# Designing a minibinder against an Acidobacteriota SH3 protein

The target is the ligand-binding protein SH3 from an Acidobacteriota bacterium.

Target sequence: MQTPHRKVRIKLEHRIEYPDPIRVEAGERVNVGREDADSPGWKWCKAADGREGWVPVELLSGEGAEATVLQDYSARELEVRPGEEVIVEEARHDWLLVRNGEGKRGWIPAWNTEPL

Starting binder: EDELERLRYFLRKNPGRRRYIFLESVYRYAKRTGNRRLLRLVRIALFIHRIYFRRLLRAYEEGNEEEYERLREEYRRIFRVQMRILLRIVRAQ

The predicted pose of the binder on its target:
Amino acid sequence: MQTPHRKVRIKLEHRIEYPDPIRVEAGERVNVGREDADSPGWKWCKAADGREGWVPVELLSGEGAEATVLQDYSARELEVRPGEEVIVEEARHDWLLVRNGEGKRGWIPAWNTEPL
Amino acid sequence: EDELERLRYFLRKNPGRRRYIFLESVYRYAKRTGNRRLLRLVRIALFIHRIYFRRLLRAYEEGNEEEYERLREEYRRIFRVQMRILLRIVRAQ
Repeated sequence: MQTPHRKVRIKLEHRIEYPDPIRVEAGERVNVGREDADSPGWKWCKAADGREGWVPVELLSGEGAEATVLQDYSARELEVRPGEEVIVEEARHDWLLVRNGEGKRGWIPAWNTEPL
Repeated sequence: EDELERLRYFLRKNPGRRRYIFLESVYRYAKRTGNRRLLRLVRIALFIHRIYFRRLLRAYEEGNEEEYERLREEYRRIFRVQMRILLRIVRAQ
């Protein structure tokens, strides 16, 4: 059920954890930290500008404490309220990149949503 | 502010922050829907979270890596069960 243009409804609210999350472009080098124990497939990264955030492991090329980012990526999350319907643009490791009715985009946990 | 900064740093390094956000969202859902069973269960989960957060923080501050890893894994297993139970009730609504 993870295809472009699918809508889901928000059942559990999501509040933003990180006010200034990592944002990187393809080719940037980042420091790579730990994997998220509850959400495998996400690693905590730090960019040269000091911003930090979770990055999907498949977007990291290289091994050890540093990697090159393989595509443009923003860790920005989206605040959502119960009852909202959002469009799913991507799904990665139990998170959904969604777009709301105002055109805003960001990540939310898949478990906060239900099928329509 | 210094204590808050240390707490923020600890939370970034540990998975408990995401777990707390999840539990808080379920708590608000239970209050909003009047689901007393769910509210009781998530209150227990929040209490257990507080216990493990304090123990993990203490182990971290003492540099007790062995105790930290044991507590981290122990709570991980507990939380996975709690999450499944809570989500089952939420989805049944």

Every structure and effect described here comes from computational prediction rather than measurement.

## Around the target's Glu17 and Trp44

Step 1 changes the binder's lysine 13 to serine, arginine 18 to tryptophan and isoleucine 21 to phenylalanine. Lys13 grazes the target's Arg34, Arg18 rests on its Glu17 and Trp95, and Ile21 also meets Glu17. The predicted takeaway is that binding deteriorates, so the starting design remains the incumbent, the best so far. Ser13 still grazes Arg34, but Trp18 finds no lasting partner and Phe21 only brushes Arg15. The aromatic rings may suit this acidic patch poorly.

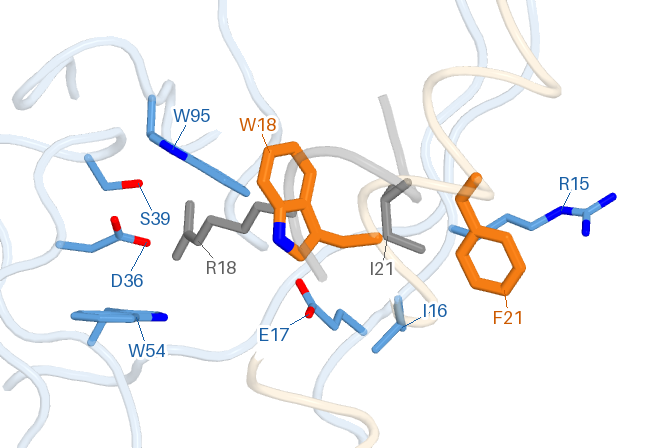
Arginine 18 to tryptophan and isoleucine 21 to phenylalanine near the target's Glu17 and Trp95, with old side chains gray, new ones orange and target residues blue. Here and below, any dashes link polar atoms that lie close in one sampled model; the text follows the consensus of the predictions, so the two can differ.

Step 2 changes lysine 13 to leucine and methionine 83 to lysine, which respectively skim the target's Arg34 and lie against its Trp111. Modelled binding goes up, and this becomes the incumbent. Both positions keep their partners, while the binder's Phe79 gains contact with the target's Asp38. Lysine can lay its carbon chain and positive charge over a tryptophan ring, which might help, though neither mutation is tested alone.

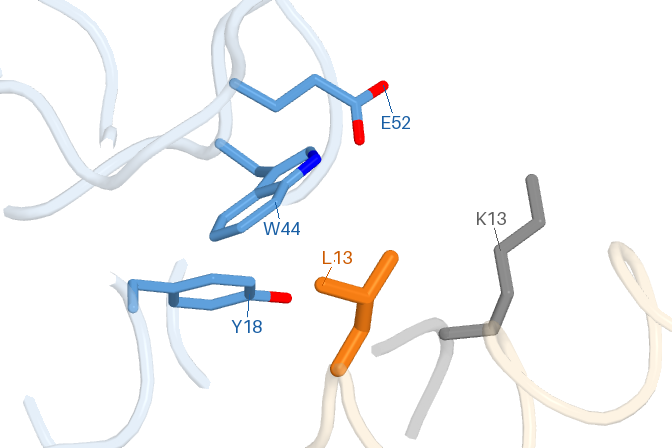
Lysine 13 to leucine near the target's Tyr18, Trp44 and Glu52, with the old binder overlaid on the new pose.

Step 3 takes leucine 13 to alanine, arginine 17 to asparagine and phenylalanine 79 to leucine. The old residues sit by the target's Arg34, Glu17 and Asp38, respectively. With these mutations, the incumbent is expected to remain the better binder. Ala13 reaches Trp44 and Asn17 hydrogen-bonds to Tyr18, but Leu79 hardly meets Asp38, and the binder's Arg18 loses a salt bridge to Glu77. Those losses may outweigh the gains.

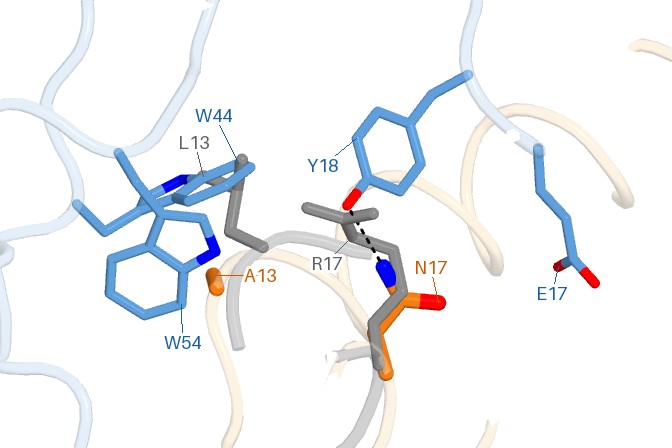
Leucine 13 to alanine and arginine 17 to asparagine near the target's Glu17, Tyr18 and Trp44, with the old binder overlaid on the new pose.

## Trp111 and the Lys11–Glu13 loop

Step 4 changes leucine 13 to tyrosine, at the fringe of the target's Arg34, and leucine 87 to methionine, against its Trp111. The variant's predicted affinity sinks below the incumbent's. Tyr13 settles on Trp44 and Glu52, and Met87 touches both Leu12 and Trp111, while the binder's Val90 lets go of Leu12. The longer methionine may disturb the fit there.

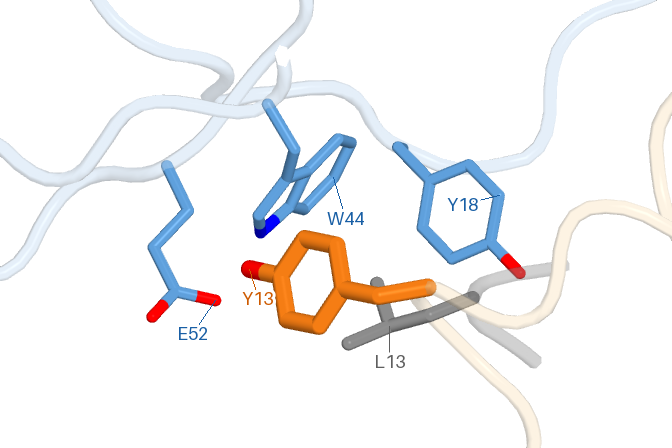
Leucine 13 to tyrosine beside the target's Tyr18, Trp44 and Glu52.

Step 5 mutates phenylalanine 22 to leucine, arginine 72 to methionine and leucine 87 to alanine. Phe22 and Leu87 both press on the target's Trp111, and Arg72 sits near the similarly charged Arg34. This binder is predicted to underperform the incumbent badly. Met72 removes the charge pairing, and Leu22 and Ala87 still reach Trp111, now joined by the binder's Val26. The smaller side chains probably enclose the ring less snugly.

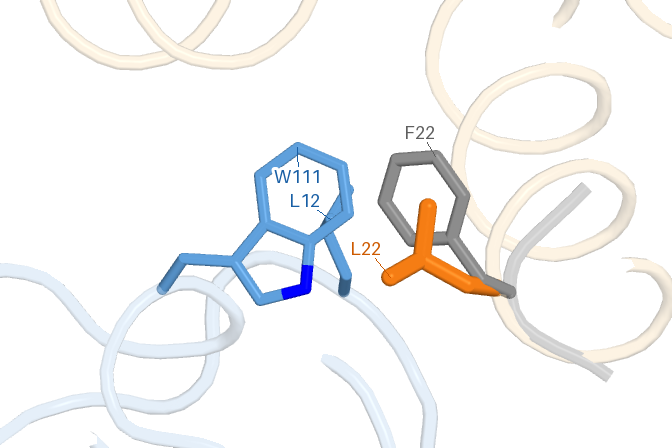
Phenylalanine 22 to leucine beside the target's Leu12 and Trp111.

Step 6 changes arginine 18 to isoleucine, arginine 32 to isoleucine and leucine 87 to tryptophan. Arg18 forms a salt bridge with the target's Glu77 and leans on Trp95, Arg32 touches Pro82, and Leu87 touches Trp111. The upshot in the model is much weaker binding. The binder shifts, putting Ile18 among Asp94, Trp95, Pro109 and Trp111, Ile32 loosely by Glu13, and Trp87 on Lys11 and Leu12. Extra bulk at 87 and lost charge at 18 are both plausible causes.

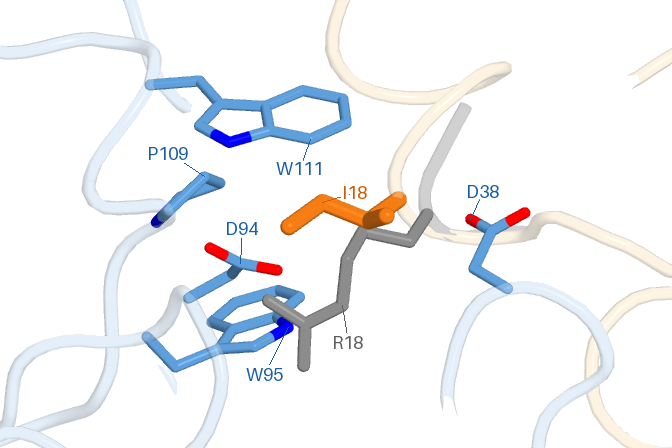
Arginine 18 to isoleucine near the target's Trp95, Pro109 and Trp111, with the old binder overlaid on the new pose.

Step 7 changes arginine 28 to tyrosine, arginine 91 to tyrosine and glutamine 93 to lysine. Arg28 pairs with the target's Glu13 but lies near the positive Arg15. Arg91 and Gln93 skim Lys11, and Arg91 also brushes Trp111. Predicted binding is about flat, and the incumbent stays. Tyr91 rests on Lys11 and hydrogen-bonds to the backbone of Trp111 and Thr113, while Tyr28 gives up the salt bridge and Lys93 drifts free. Gains and losses may cancel.

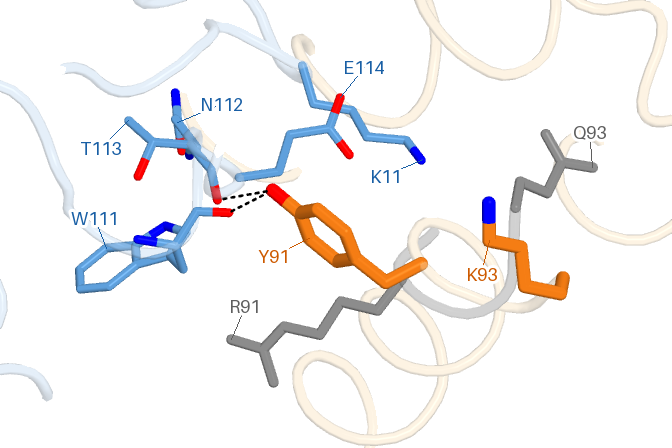
Arginine 91 to tyrosine and glutamine 93 to lysine near the target's Lys11, Trp111 and Thr113.

Step 8 takes tyrosine 9 to phenylalanine, arginine 18 to lysine and valine 90 to isoleucine. Tyr9 has no regular partner, Arg18 meets the target's Glu77 and Trp95, and Val90 touches Lys11 and Leu12, with a backbone hydrogen bond to Lys11. Against this variant, the incumbent should be by far the better binder, according to the model. Phe9 stays uninvolved, Ile90 keeps valine's contacts, and Lys18 keeps Trp95 while trading Glu77 for Asp36. Such modest changes do not explain the drop.

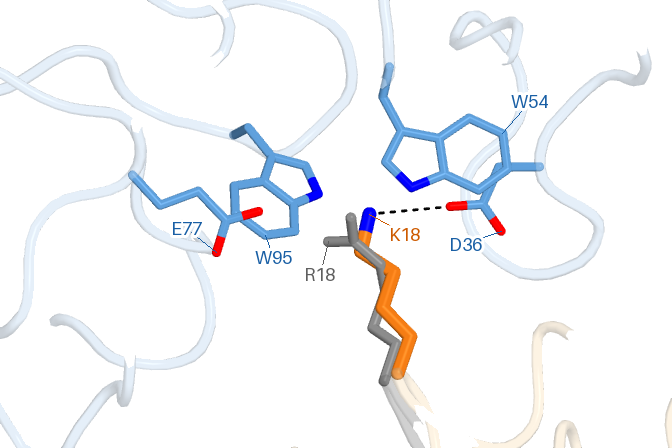
Arginine 18 to lysine among the target's Asp36, Trp54, Glu77 and Trp95.

Step 9 changes aspartate 2 to glutamate, serine 25 to glutamine and valine 81 to phenylalanine. Of these, only Ser25 holds a contact, with the target's Glu13. Computed affinity falls far below the incumbent's, and the binder can no longer be placed reliably. Glutamine might crowd the target's loop, or phenylalanine might strain the binder's fold, but there are no trustworthy contacts to check.

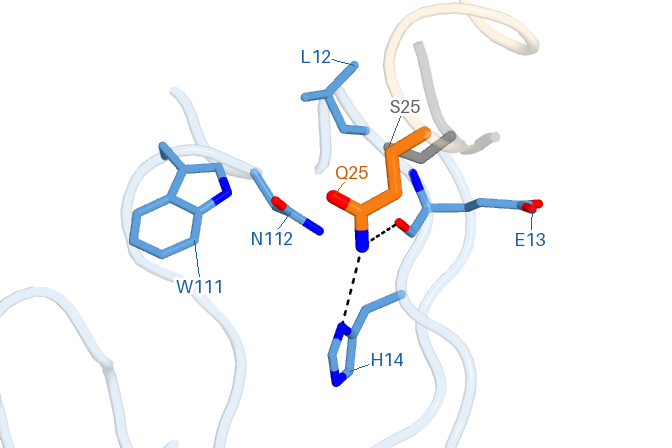
Serine 25 to glutamine near the target's Leu12, Glu13 and Trp111.

Step 10 makes a single mutation, tyrosine 29 to phenylalanine, where the binder's second helix lies against the target's Lys11 and Leu12. This binder is predicted to outbind the incumbent and replaces it. Phe29 keeps the same neighbors, so the difference is just a hydroxyl. A nonpolar ring probably suits the leucine and the lysine's carbon chain better.

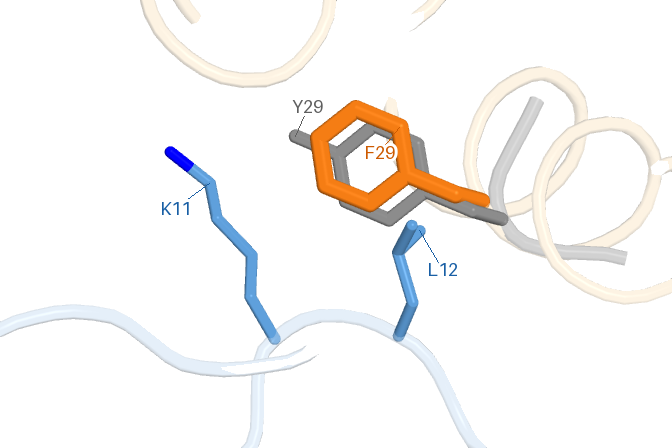
Tyrosine 29 to phenylalanine beside the target's Lys11 and Leu12.

Step 11 changes lysine 83 to tryptophan, against the target's Trp111. Here the prediction is that binding weakens. Trp83 still touches the ring, and the binder's Arg17 gains a salt bridge to the target's Glu17. Even so, a slim, positive side chain appears to suit this spot better than a bulky aromatic one.

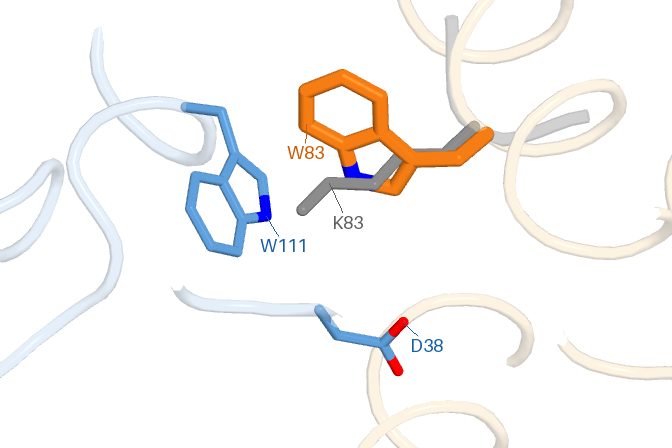
Lysine 83 to tryptophan near the target's Asp38 and Trp111.

## The acidic loops and their tryptophans

Step 12 changes arginine 19 to lysine, at a salt bridge with the target's Asp38, and leucine 87 to phenylalanine, on Trp111. Modelled binding is sharply down, with no dependable placement of the binder. Lysine may reach Asp38 less well, or phenylalanine may overfill the space beside Trp111.

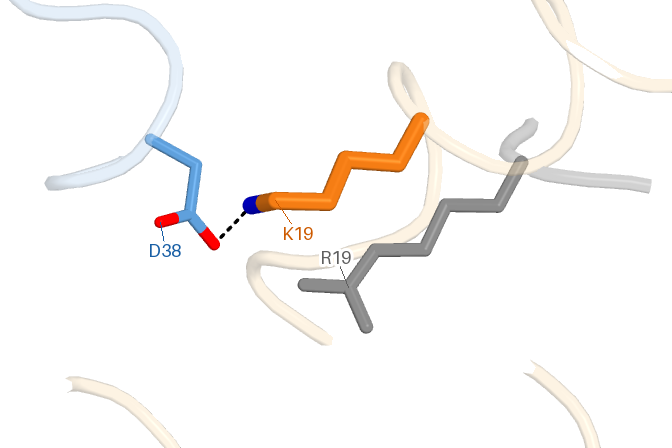
Arginine 19 to lysine beside the target's Asp38.

Step 13 mutates asparagine 14 to glutamine, arginine 17 to tyrosine and isoleucine 21 to glutamine. Asn14 has no lasting partner, while Arg17 and Ile21 both lean on the target's Glu17. With these mutations the incumbent is outperformed in predicted binding, and all three carry forward.

Gln14 stays free. Tyr17 nestles among the target's Glu17, Tyr18, Trp44 and Trp54, hydrogen-bonding to Trp54. Gln21 touches His14 and Glu17 and hydrogen-bonds to Glu77 and the backbone of Arg15. The binder's Arg18 leaves Glu77 and gains contact with Trp54. An aromatic residue in an aromatic pocket and an amide among polar groups both plausibly help, though their shares cannot be separated.

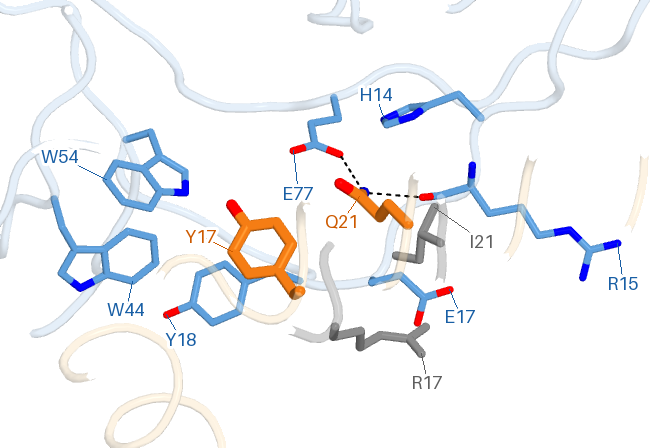
Arginine 17 to tyrosine and isoleucine 21 to glutamine among the target's Arg15, Glu17, Trp44, Trp54 and Glu77.

## The rim and the binder's supporting helices

Step 14 changes histidine 49 to methionine in the binder's third helix, away from the target. The variant's expected affinity drops below the incumbent's. Met49 makes no contact either, so any cause is presumably indirect.

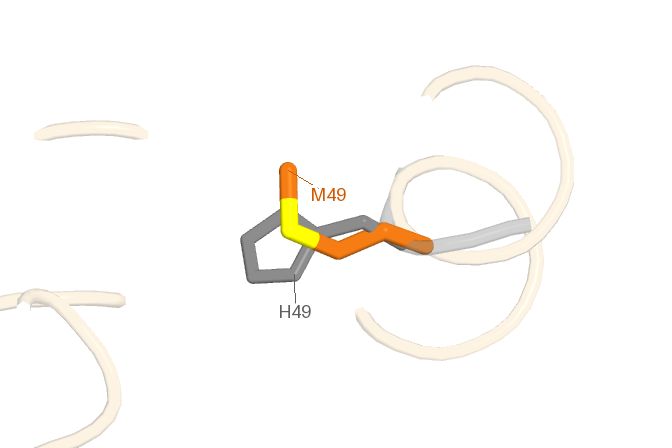
Histidine 49 to methionine, with no target residue close enough to draw.

Step 15 changes tyrosine 9 to arginine and glutamate 61 to leucine, neither of which regularly touches the target. This binder is predicted to trail the incumbent. Leu61 stays clear, while Arg9 pairs with the target's Glu52 but also approaches the positive Lys46. The binder's Tyr17, Tyr20 and Gln21 lose their respective contacts with Tyr18, Glu17 and His14, which may cost more than the salt bridge earns.

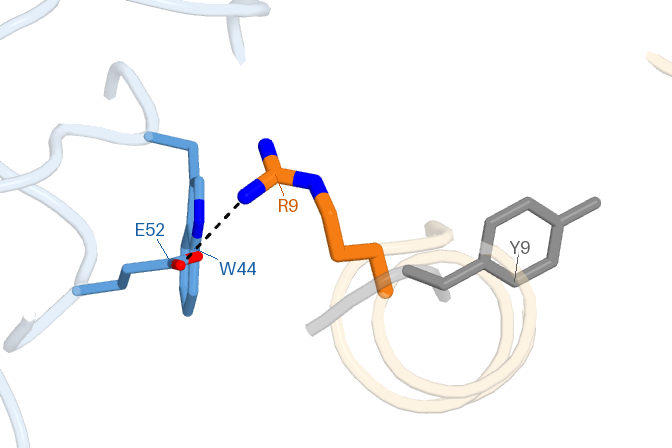
Tyrosine 9 to arginine near the target's Trp44 and Glu52.

Step 16 changes tyrosine 27 to leucine, at a position out of contact with the target. In the model, binding holds steady, and the incumbent is kept. Leu27 is equally detached, which probably explains the tolerance.

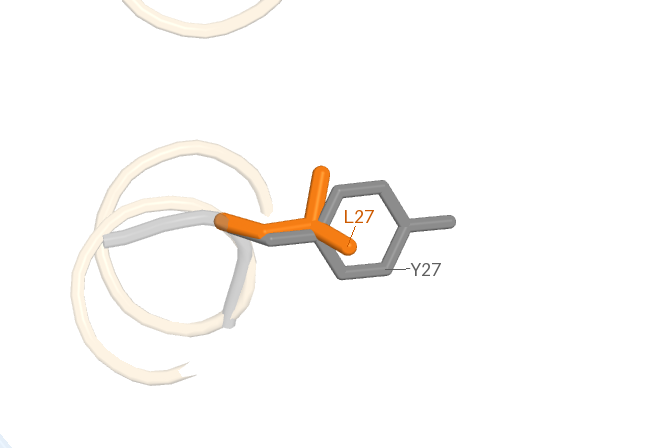
Tyrosine 27 to leucine, with no target residue close enough to draw.

Step 17 takes glutamate 3 to leucine, leucine 11 to isoleucine and isoleucine 85 to arginine, all without stable target partners. Predicted binding goes far down. The new residues make no contacts either, yet the binder's Tyr17, Tyr20 and Gln21 loosen as in step 15. A branched isoleucine or a charge in place of a hydrophobic residue could unsettle the helices that position them.

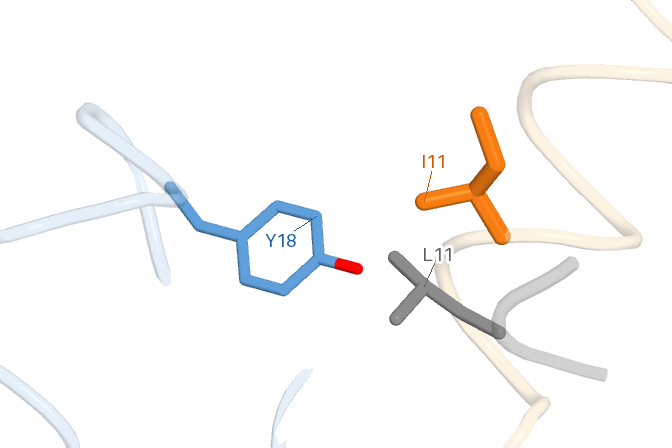
Leucine 11 to isoleucine near the target's Tyr18, with the old binder overlaid on the new pose.

Step 18 changes arginine 12 to histidine, currently without a firm partner, and arginine 32 to glutamate, on the target's Pro82. The incumbent is expected to stay the better binder. His12 reaches Tyr18, but Glu32 disengages, and the binder's Arg18 swaps Asp36 and Trp54 for Glu77. Losing positive charge may also hurt against so acidic a surface.

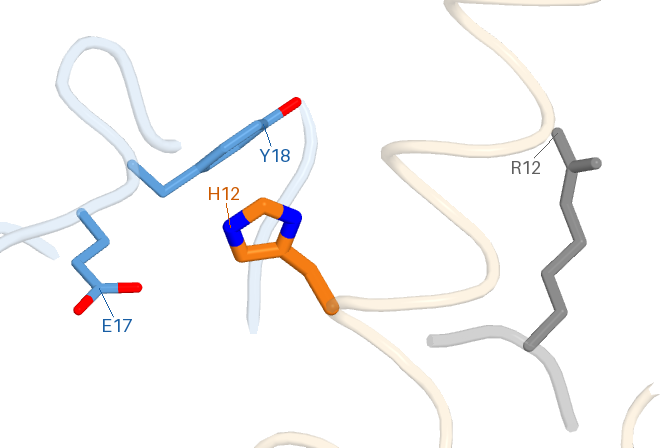
Arginine 12 to histidine near the target's Glu17 and Tyr18, with the old binder overlaid on the new pose.

Step 19 changes leucine 11 to isoleucine, glutamate 69 to glutamine and lysine 83 to glutamate. Leu11 is off the interface, Glu69 forms a salt bridge with the target's Arg34, and Lys83 lies on Trp111. Predicted affinity sinks far below the incumbent's, and no credible complex emerges. Neutralizing the salt bridge, placing an acid on Trp111 or disturbing the first helix could each contribute.

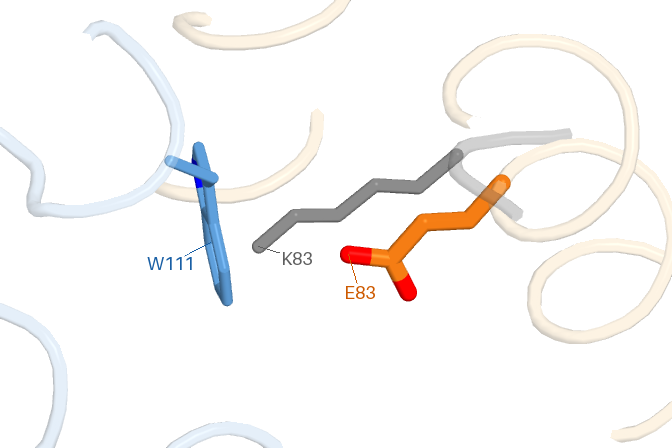
Lysine 83 to glutamate beside the target's Trp111.

## What this target wants

The best design overall is the one from step 13, carrying Leu13, Gln14, Tyr17, Gln21, Phe29 and Lys83. It is predicted to bind far better than the start, with a confidently modelled interface.

Final binder: EDELERLRYFLRLQPGYRRYQFLESVYRFAKRTGNRRLLRLVRIALFIHRIYFRRLLRAYEEGNEEEYERLREEYRRIFRVQKRILLRIVRAQ

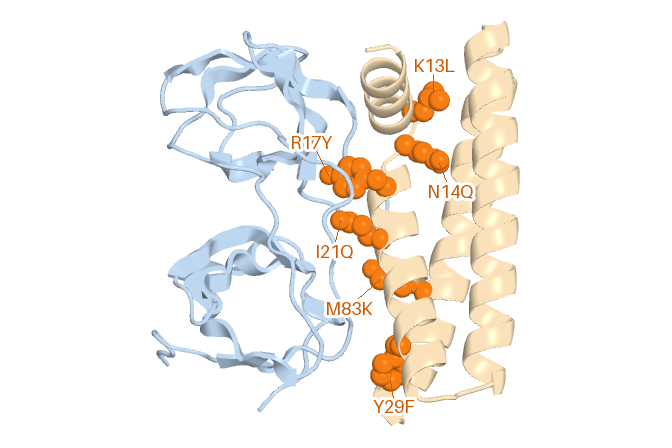
The final complex, with the target pale blue, the binder pale orange and side chains that differ from the start as orange spheres.

The predictions favor a close fit around the target's Trp111, supplied by the binder's Phe22, Leu87 and slender, positive Lys83. Next door, the target's Lys11 and Leu12 take nonpolar side chains, Phe29 and Val90. The pocket at Trp44 and Trp54 suits a tyrosine at binder position 17, with glutamine at 21 hydrogen-bonding nearby. The binder's Arg18 and Arg19 answer the acidic Asp36 and Asp38, and its Glu69 answers Arg34.

The predictions disfavor tryptophan at binder position 83, a hydroxyl on the ring at 29, and methionine at the distant position 49. Every variant replacing Arg18 or Leu87 also scores as a weaker predicted binder, though always alongside other mutations. The same caveat applies to replacing Arg19 or Leu11 and to enlarging Ser25, so the cautious choice is to leave these residues as they are.